The starting design is a 69-residue minibinder made of two helices joined by a loop rich in aspartate. Its target is an ArpU family transcriptional regulator from Listeriaceae, possibly just one domain of it, and the model cannot place the binder on that protein with any confidence. Every complex described here is modeled, and every binding outcome is predicted from those models rather than measured.

Target sequence: MNKCKEAERLLFKYNTLLLSLPKRSMPRRTEDNQLKLTKRIAESTMYTEIRQITDAINKLNGDQREVLLAKYVSQKKRTNIEVYMSIGWSESHYYRLKKAALEGFLTAYYAEQTQAKPVMTH

Starting binder sequence: NMSEKEIEIIEKIEDLKESIENIKSFLKELEKSDDDDDDDDDKEEKKILLKYLKKYLTSKLKELIKMLQ

Modelled complex:
Amino acid sequence: MNKCKEAERLLFKYNTLLLSLPKRSMPRRTEDNQLKLTKRIAESTMYTEIRQITDAINKLNGDQREVLLAKYVSQKKRTNIEVYMSIGWSESHYYRLKKAALEGFLTAYYAEQTQAKPVMTH
Amino acid sequence: NMSEKEIEIIEKIEDLKESIENIKSFLKELEKSDDDDDDDDDKEEKKILLKYLKKYLTSKLKELIKMLQ
Repeated sequence: MNKCKEAERLLFKYNTLLLSLPKRSMPRRTEDNQLKLTKRIAESTMYTEIRQITDAINKLNGDQREVLLAKYVSQKKRTNIEVYMSIGWSESHYYRLKKAALEGFLTAYYAEQTQAKPVMTH
Repeated sequence: NMSEKEIEIIEKIEDLKESIENIKSFLKELEKSDDDDDDDDDKEEKKILLKYLKKYLTSKLKELIKMLQ
């Protein structure tokens, strides 16, 4: 499985998990599109996957975060064309940035897993 | 008088109940949706994930309720 496809599956899972959350638990977006988790999510072992994916998204630069949130983290599915038209980017810039963002996200995600993984498996 | 721990458990129970209801609502919408979604695989994958999550959260809900008894 290539890195971009694996990253997309994780972001799809993330969006689905967020949609299941109570309204009061929904992460908030800052001006630079960082995601701030509520205390209930941050402190609960039940939401570990949400925390791990959130942390990986937050490690990206602002443009990378913006493109992934616009494409993958929304209530309504958007086509690539809809996203780059709404942001105002050229098609080639959008696809180049999206690829870098997906790869950077996956790298950050697995880096976190290496640091935290041994406590969770048993 | 309830302890702080009992209050925390009750709050978690309320959160899980709301999450389970949200999942039920989304599953109903997905099953009613005959709209021309371009990604039928995406829709089916979402159903599978939501059903798994519902089962997992229901199990956790039962555990928390038992802790109050």

## Positions 14 and 23

What happens when the binder's first helix takes the swaps E14D and I23R?

Result: The mutant scores below the starting design. One swap shortens an acid and the other turns a hydrophobic side chain into a long, positive one. Neither design has a reliable pose, so contacts cannot explain the difference, and the start remains the current lead.

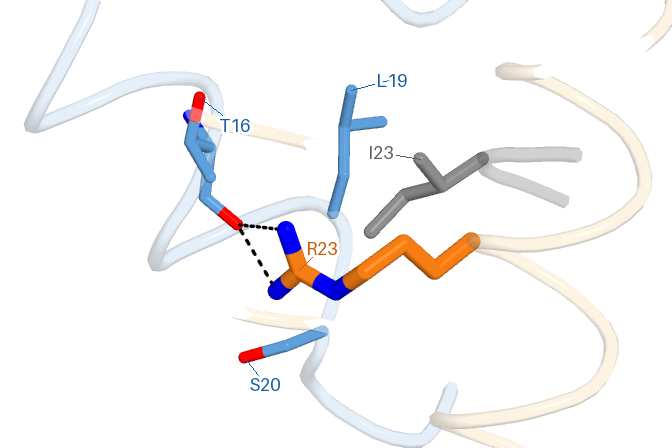
I23R near target Thr16, Leu19 and Ser20, with the old binder laid onto the new pose; old side chains are gray, new ones orange and target residues blue. In every panel, a dashed line is a polar contact in that particular model; the text follows the consensus of the predictions, so the two can differ.

## Positions 11, 15 and 46

How does the binder fare with E11H and D15N in the first helix and K46A in the second?

Result: This is a predicted loss. The swaps remove two acids and a lysine, but the binder's placement stays uncertain, and no single change can be blamed.

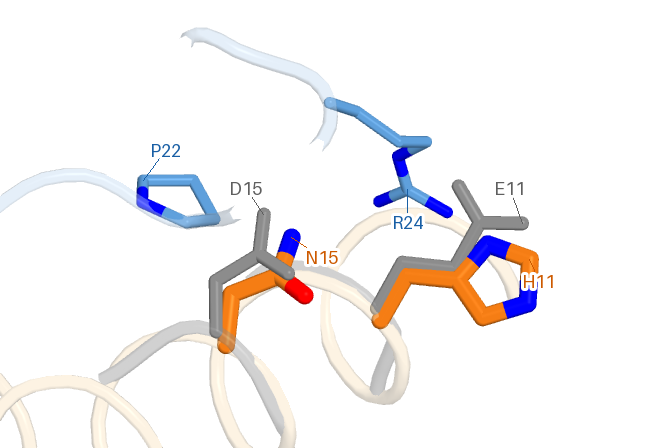
D15N and E11H near target Pro22 and Arg24, with the old binder laid onto the new pose.

## Positions 15, 19 and 53

What do three bulkier side chains, from D15Y, S19R and L53W, do across the two helices?

Result: The calculation disfavors the mutant. Large side chains can bury more surface if they find somewhere to fit, but there is still no dependable pose in which to judge them.

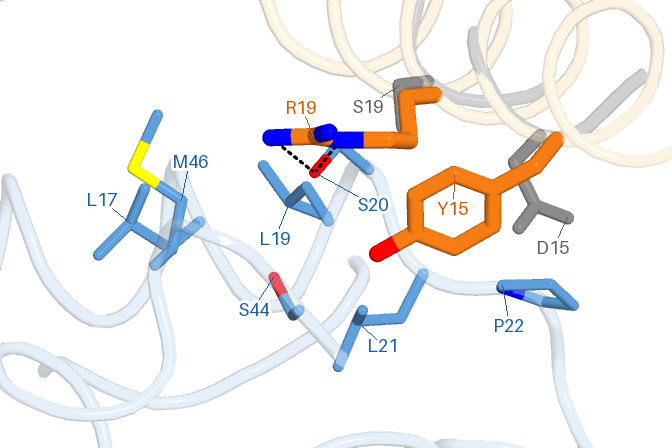
D15Y and S19R near target Leu19, Ser20, Leu21 and Pro22, with the old binder laid onto the new pose.

## Positions 49 and 59

What follows from L49Y and S59A, both in the second helix?

Result: The mutant scores far above the start and becomes the current lead, carrying both swaps forward. The binder now has a defined pose, in which Tyr49 rests against target Thr16 and Ala59 makes no lasting contact with the target. A broad aromatic ring may give the target's helix a better surface to lie against, while alanine generally supports a helix better than serine does. Either could contribute, since they arrive together.

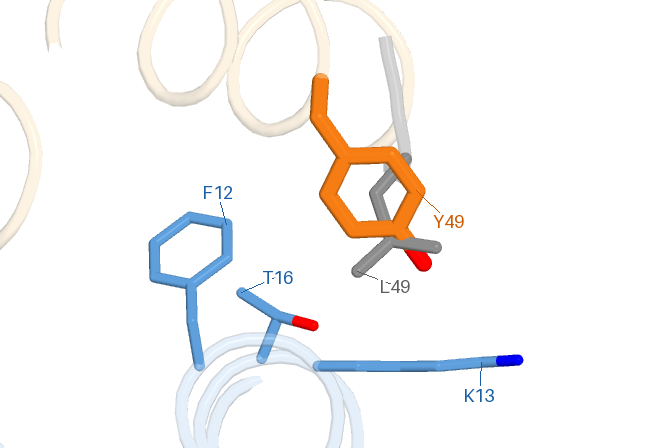
L49Y beside target Phe12, Lys13 and Thr16.

## Position 49

How does glutamine compare with tyrosine in the second helix, through Y49Q?

Result: Y49Q is a predicted loss, so Tyr49 stays. Gln49 hydrogen-bonds to target Thr16, where the ring used to pack, and lies against target Phe12. The whole binder shifts: its Lys12 and Leu16 reach target Ala42, while its Ser19 leaves target Ser20 and its Phe26 leaves target Gln75. The ring seems to hold the pose in a way that a flexible amide does not.

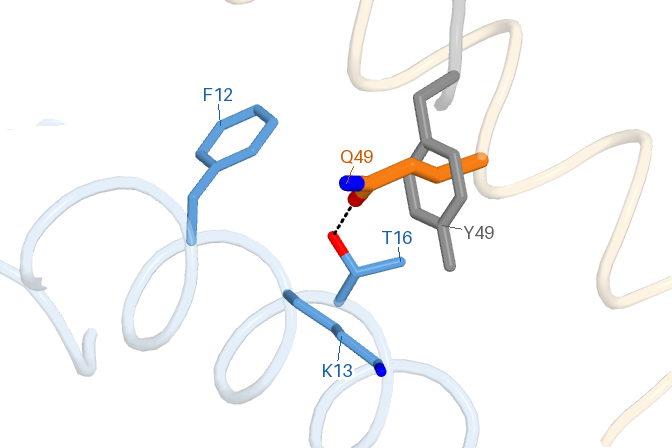
Y49Q beside target Phe12, Lys13 and Thr16.

## Position 22

What does N22K, which puts a positive charge in the first helix, do?

Result: It scores below the current lead and is dropped. Asn22 only grazes target Leu19, Leu21 and Gln75, whereas Lys22 packs against Leu19 and hydrogen-bonds to the backbone of Leu21. Farther along the binder, however, Glu29, Asp35 and Asp37 lose contacts with target Lys77, Asn80 and Lys5, respectively. The local gains apparently cost more elsewhere than they are worth.

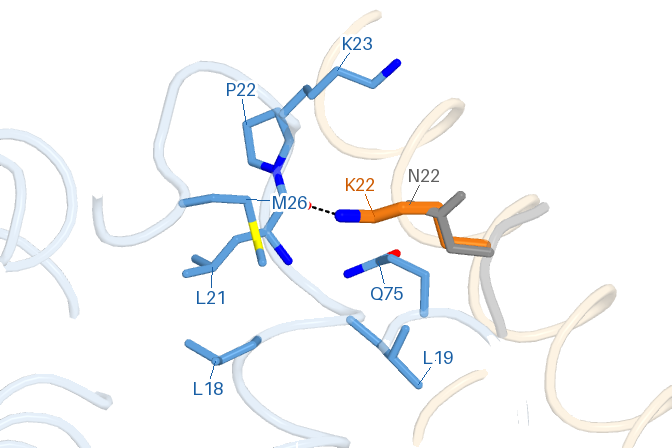
N22K near target Leu19, Leu21, Pro22 and Gln75.

## Position 35

How does the design respond to D35A in the connecting loop?

Result: The swap is disfavored by the calculation. Asp35 forms salt bridges with target Lys71 and Lys77, lies against Thr79, and hydrogen-bonds to both the backbone and side chain of Asn80. Alanine keeps none of this, and the binder's neighboring Asp36 loses its hydrogen bonds too. The carboxylate probably anchors this stretch of loop to a positive, polar patch.

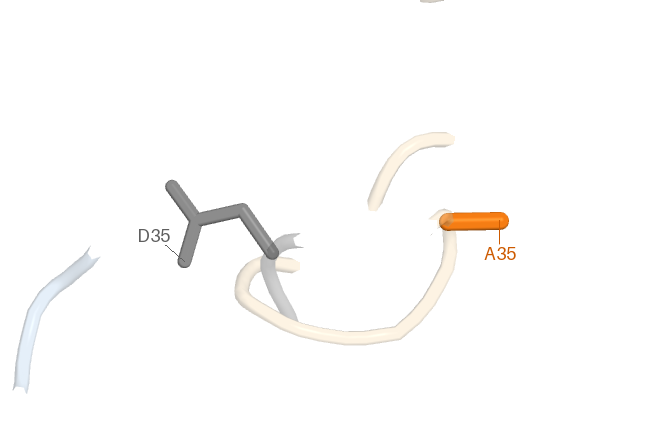
D35A, with the old binder laid onto the new pose and no target residue near enough to draw.

## Position 36

And what of D36T, one residue further along the loop?

Result: Here the outcome is a predicted loss. Asp36 hydrogen-bonds to target Asn80 and Tyr95, while Thr36 has no persistent partner despite its hydroxyl group. Binder Asp35 also loses its hydrogen bonds to target Asn80, and binder Asp37 its backbone bond to target Lys5. These aspartates appear to work as a unit, each helping to position its neighbors.

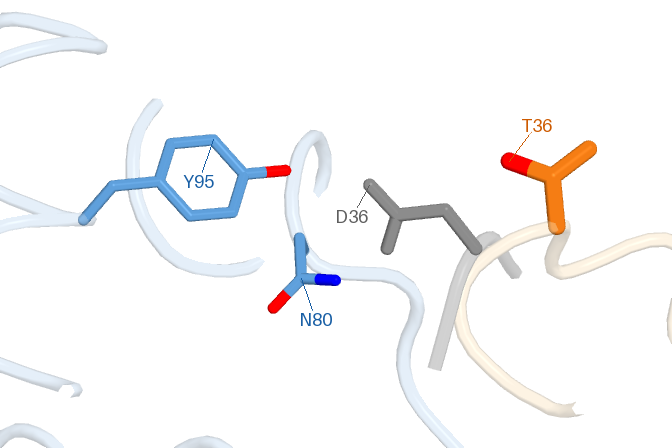
D36T near target Asn80 and Tyr95.

## Positions 11, 15 and 34

What if three acids become aromatics, with E11Y and D15W in the first helix and D34Y in the loop?

Result: The mutant falls far below the current lead. Trp15 still lies against target Pro22, as Asp15 does, but cannot keep the salt bridge to Arg24. Tyr11 loses the faint contact Glu11 has with that arginine, and position 34 only brushes target Thr79 either way. Giving up negative charge against a basic surface is a plausible cause, though the three effects cannot be separated.

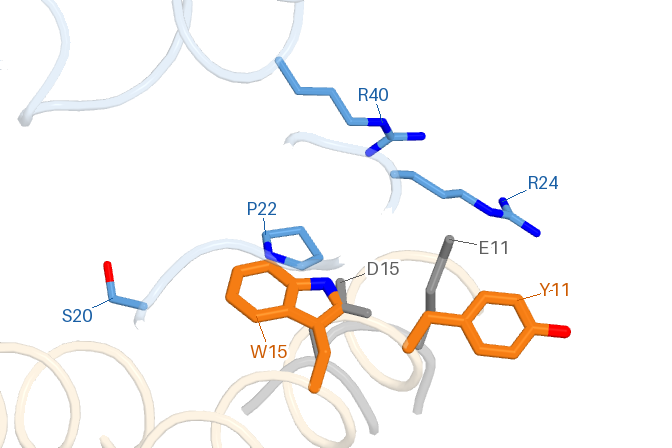
D15W and E11Y near target Ser20, Pro22, Arg24 and Arg40.

## Position 26

How does the first helix take F26Q, an amide in place of a ring?

Result: The predicted loss is large. Phe26 packs against target Leu19, Gln75, Lys76 and Lys77, whose long side chains offer nonpolar surface even where their tips are polar. Gln26 keeps the Leu19 contact but hydrogen-bonds to target Ser20 and the backbone of Thr16. The pose moves, and binder Glu29 and Leu30 come off target Lys77. The ring likely ties the target's helix and loop into one binding surface.

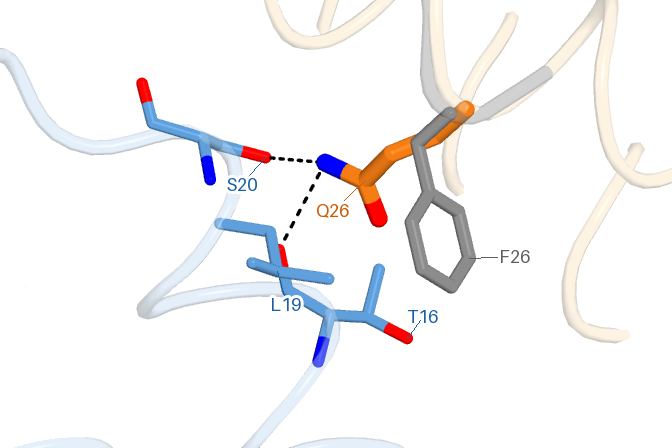
F26Q near target Thr16, Leu19 and Ser20, with the old binder laid onto the new pose.

## Positions 22 and 46

What comes of one swap in each helix, N22S and K46I?

Result: The calculation strongly disfavors the pair. In the current lead, Asn22 makes only glancing contacts and Lys46 lies against target Phe12; the mutant no longer has a trustworthy pose at all. Short, branched isoleucine may be a poor substitute for lysine's long, flexible chain, but N22S could equally contribute.

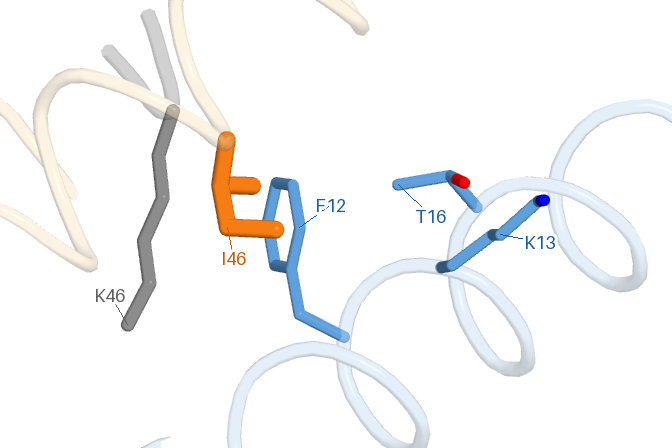
K46I near target Phe12, Lys13 and Thr16, with the mutant laid onto the earlier design's pose.

## Position 29

What is the effect of E29S, late in the first helix?

Result: E29S is a predicted gain and joins the current lead. Glu29 lies against target Lys77 without forming a salt bridge. Ser29 packs against both Lys76 and Lys77 and hydrogen-bonds to the backbone of Lys77. Binder Asp35 also gains packing against that lysine, although binder Leu50 loses touch with target Thr16. A small polar residue probably lets the target's loop come closer, which here seems more useful than an opposite charge.

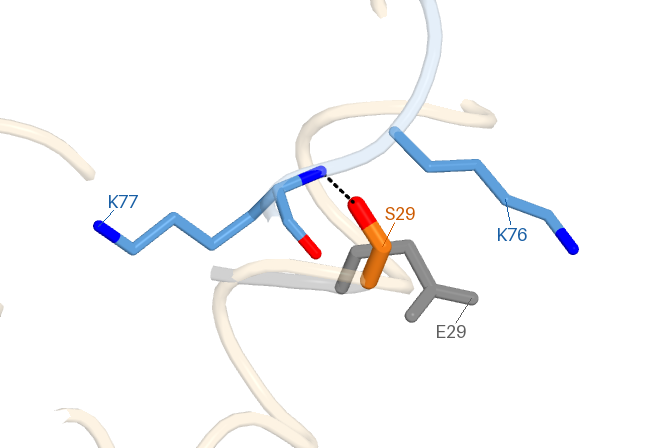
E29S beside target Lys76 and Lys77.

## Positions 15, 42 and 53

What do the conservative swaps D15E in the first helix and D42E and L53M in the second achieve?

Result: The mutant scores above the current lead and replaces it, with all three swaps kept. Glu15 has the same partners as Asp15, target Pro22 and Arg24. Glu42 retains a salt bridge to target Lys5 and adds packing against it. Met53 settles onto target Thr16 and Ser20, which Leu53 scarcely reaches. Binder Ser19, Ile23 and Leu50 also gain contacts nearby. Extra reach may tighten the fit, but this mutant cannot tell us which swap matters.

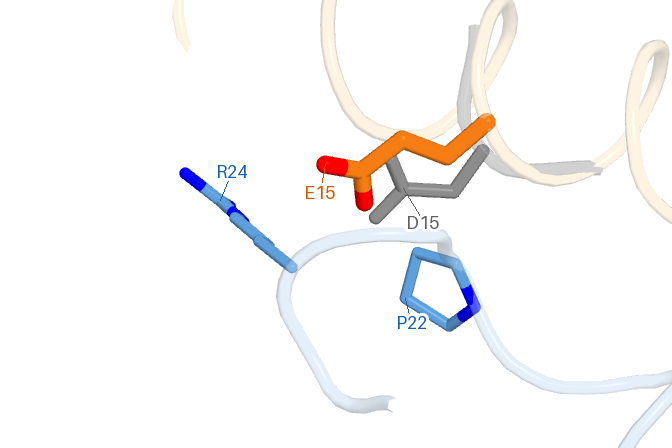
D15E beside target Pro22 and Arg24.

## Positions 1 and 15

What changes with N1H at the binder's N-terminus and E15D, a return to aspartate?

Result: The mutant scores level with the current lead, which stays in place. Neither residue at position 1 engages the target, and either acid at position 15 contacts target Pro22 and bridges to Arg24. Binder Asp38 loses a salt bridge to target Lys77 without evident cost. The length of the acid at position 15 seems to matter little.

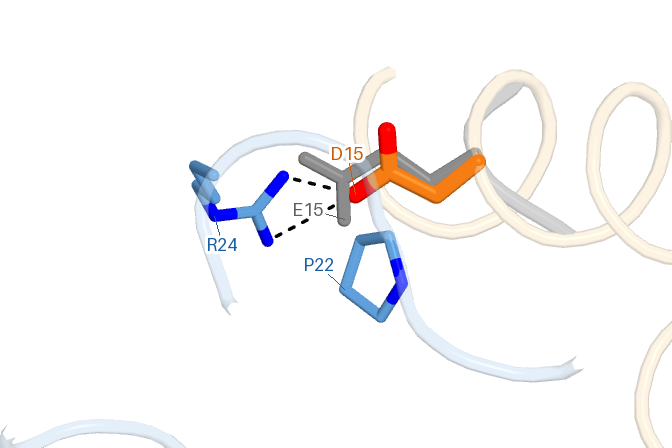
E15D beside target Pro22 and Arg24.

## Position 30

How does L30F, a larger hydrophobic residue near the end of the first helix, perform?

Result: There is essentially no predicted change, and Leu30 is retained. Both side chains lie against target Lys77. With phenylalanine, binder Phe26 loses its contact with target Gln75 and binder Asp38 its bridge to Lys77. The ring apparently does the same job as leucine with no net benefit.

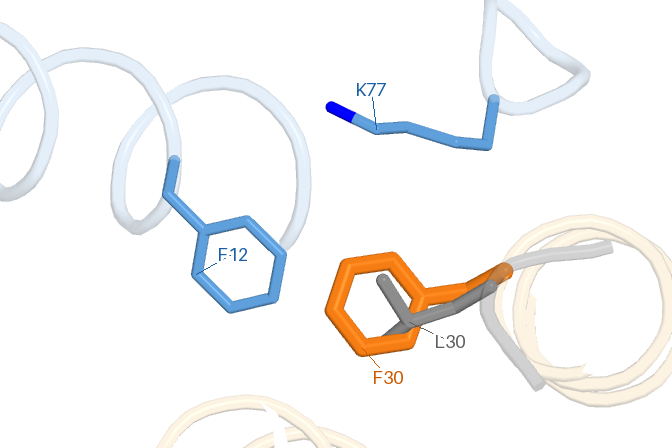
L30F near target Phe12 and Lys77.

## Position 30 again

And how does L30P perform at the same site?

Result: It brings a large predicted loss. Pro30 hardly reaches target Lys77. Binder Ser29 loses its packing against target Lys76, and binder Asp35 loses both packing and its salt bridge with Lys77; a new bridge from binder Glu31 does not compensate. Proline lacks the backbone hydrogen that a helix needs, so it may distort the turn leading into the loop.

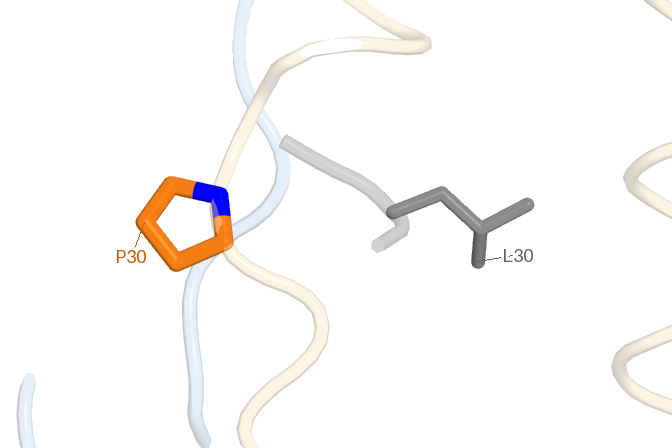
L30P, with the old binder laid onto the new pose and no target residue near enough to draw.

## Position 42

What happens when E42K reverses a charge in the second helix?

Result: The calculation rates the two designs about equally, and Glu42 stays. Its salt bridge and packing with target Lys5 give way to two positive charges side by side, and binder Asp37 loses its backbone hydrogen bond to Lys5. The contacts would suggest a penalty and do not explain its absence. Perhaps flexible, water-exposed charges contribute little here.

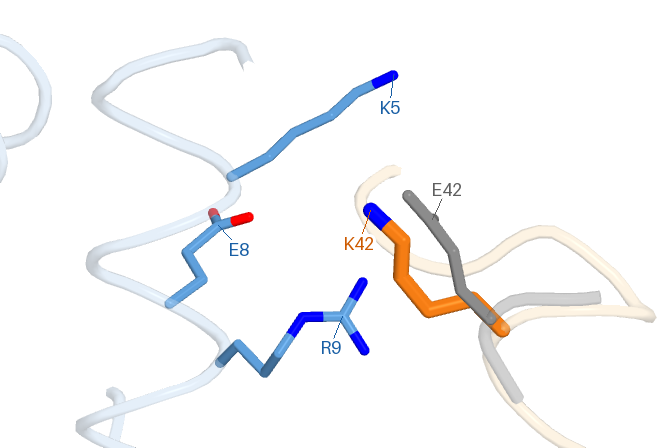
E42K near target Lys5, Glu8 and Arg9.

## Position 25

Does S25N, exchanging one polar residue for another in the first helix, make a difference?

Result: The predicted outcome is about the same, so the swap is not adopted. Ser25 hydrogen-bonds to target Lys76, while Asn25 makes no consistent contact. That bond appears dispensable, perhaps because water can satisfy the same groups.

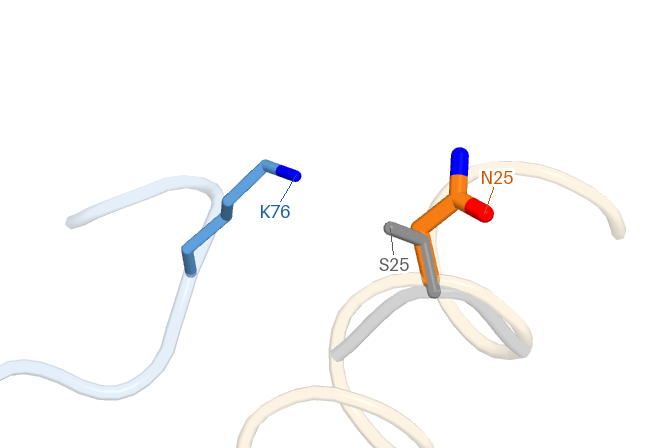
S25N near target Lys76.

## Position 45

What does E45Q, which neutralizes an acid in the second helix, do?

Result: The mutant scores on a par with the current lead and is not carried forward. Glu45 only skims target Arg9, and Gln45 loses even that. The bridge from binder Asp38 to target Lys77 disappears again, suggesting that both interactions are peripheral.

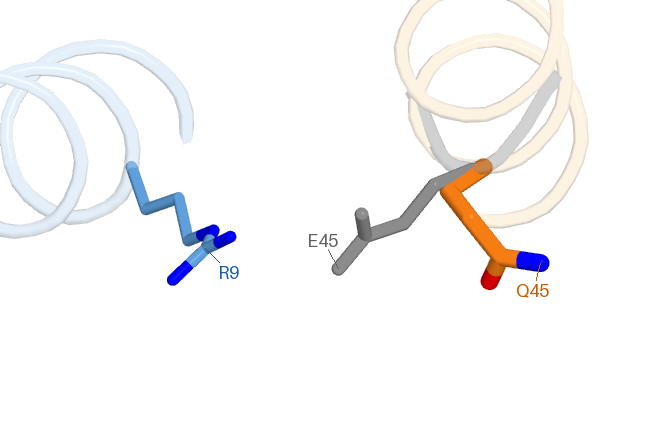
E45Q near target Arg9.

## The best design and what the target wants

The best design carries D15E, E29S, D42E, L49Y, L53M and S59A. It scores far above the start, and its predicted interface is confident.

Final binder sequence: NMSEKEIEIIEKIEELKESIENIKSFLKSLEKSDDDDDDDDEKEEKKIYLKYMKKYLTAKLKELIKMLQ

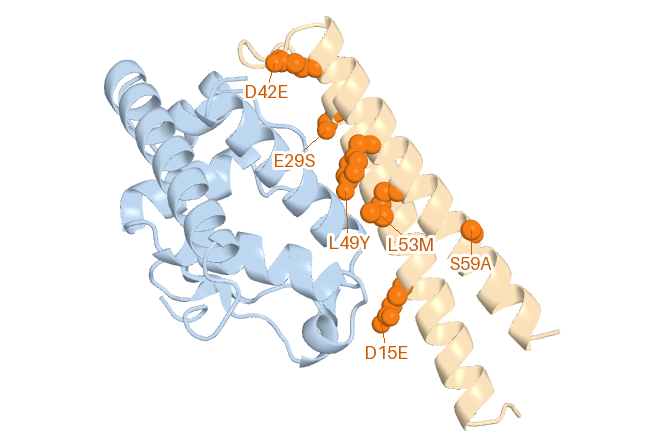
The whole final complex, with the target pale blue, the binder pale orange and side chains that differ from the start as orange spheres.

The predictions favor a binder with two aromatic anchors. Phe26 spans target Leu19 and the Gln75 to Lys77 loop, while Tyr49 covers target Phe12, Lys13 and Thr16. Around them, binder Ile23, Leu50, Met53 and Leu57 supply nonpolar packing along the target helix from Phe12 to Ser20. Beside target Lys77, the calculation prefers a small, hydrogen-bonding serine at binder position 29 and accepts leucine or phenylalanine at 30.

Negative charge is favored at particular sites. Binder Asp35 and Asp36, joined in the model by Asp37, engage the target patch of Lys71, Lys77, Asn80, Tyr95 and Lys98. Either acid serves at binder position 15, opposite target Arg24. Positions 25, 42 and 45 tolerate the swaps tried, even though contacts are lost.

The predictions argue against glutamine at either aromatic anchor, removing the carboxylate at 35 or 36, lysine at 22 and proline at 30. They also disfavor aromatics at 11, 15 and 34 together, and N22S paired with K46I. Above all, they favor preserving the overall fit, since a new hydrogen bond at one site does not pay for displacing the binder elsewhere.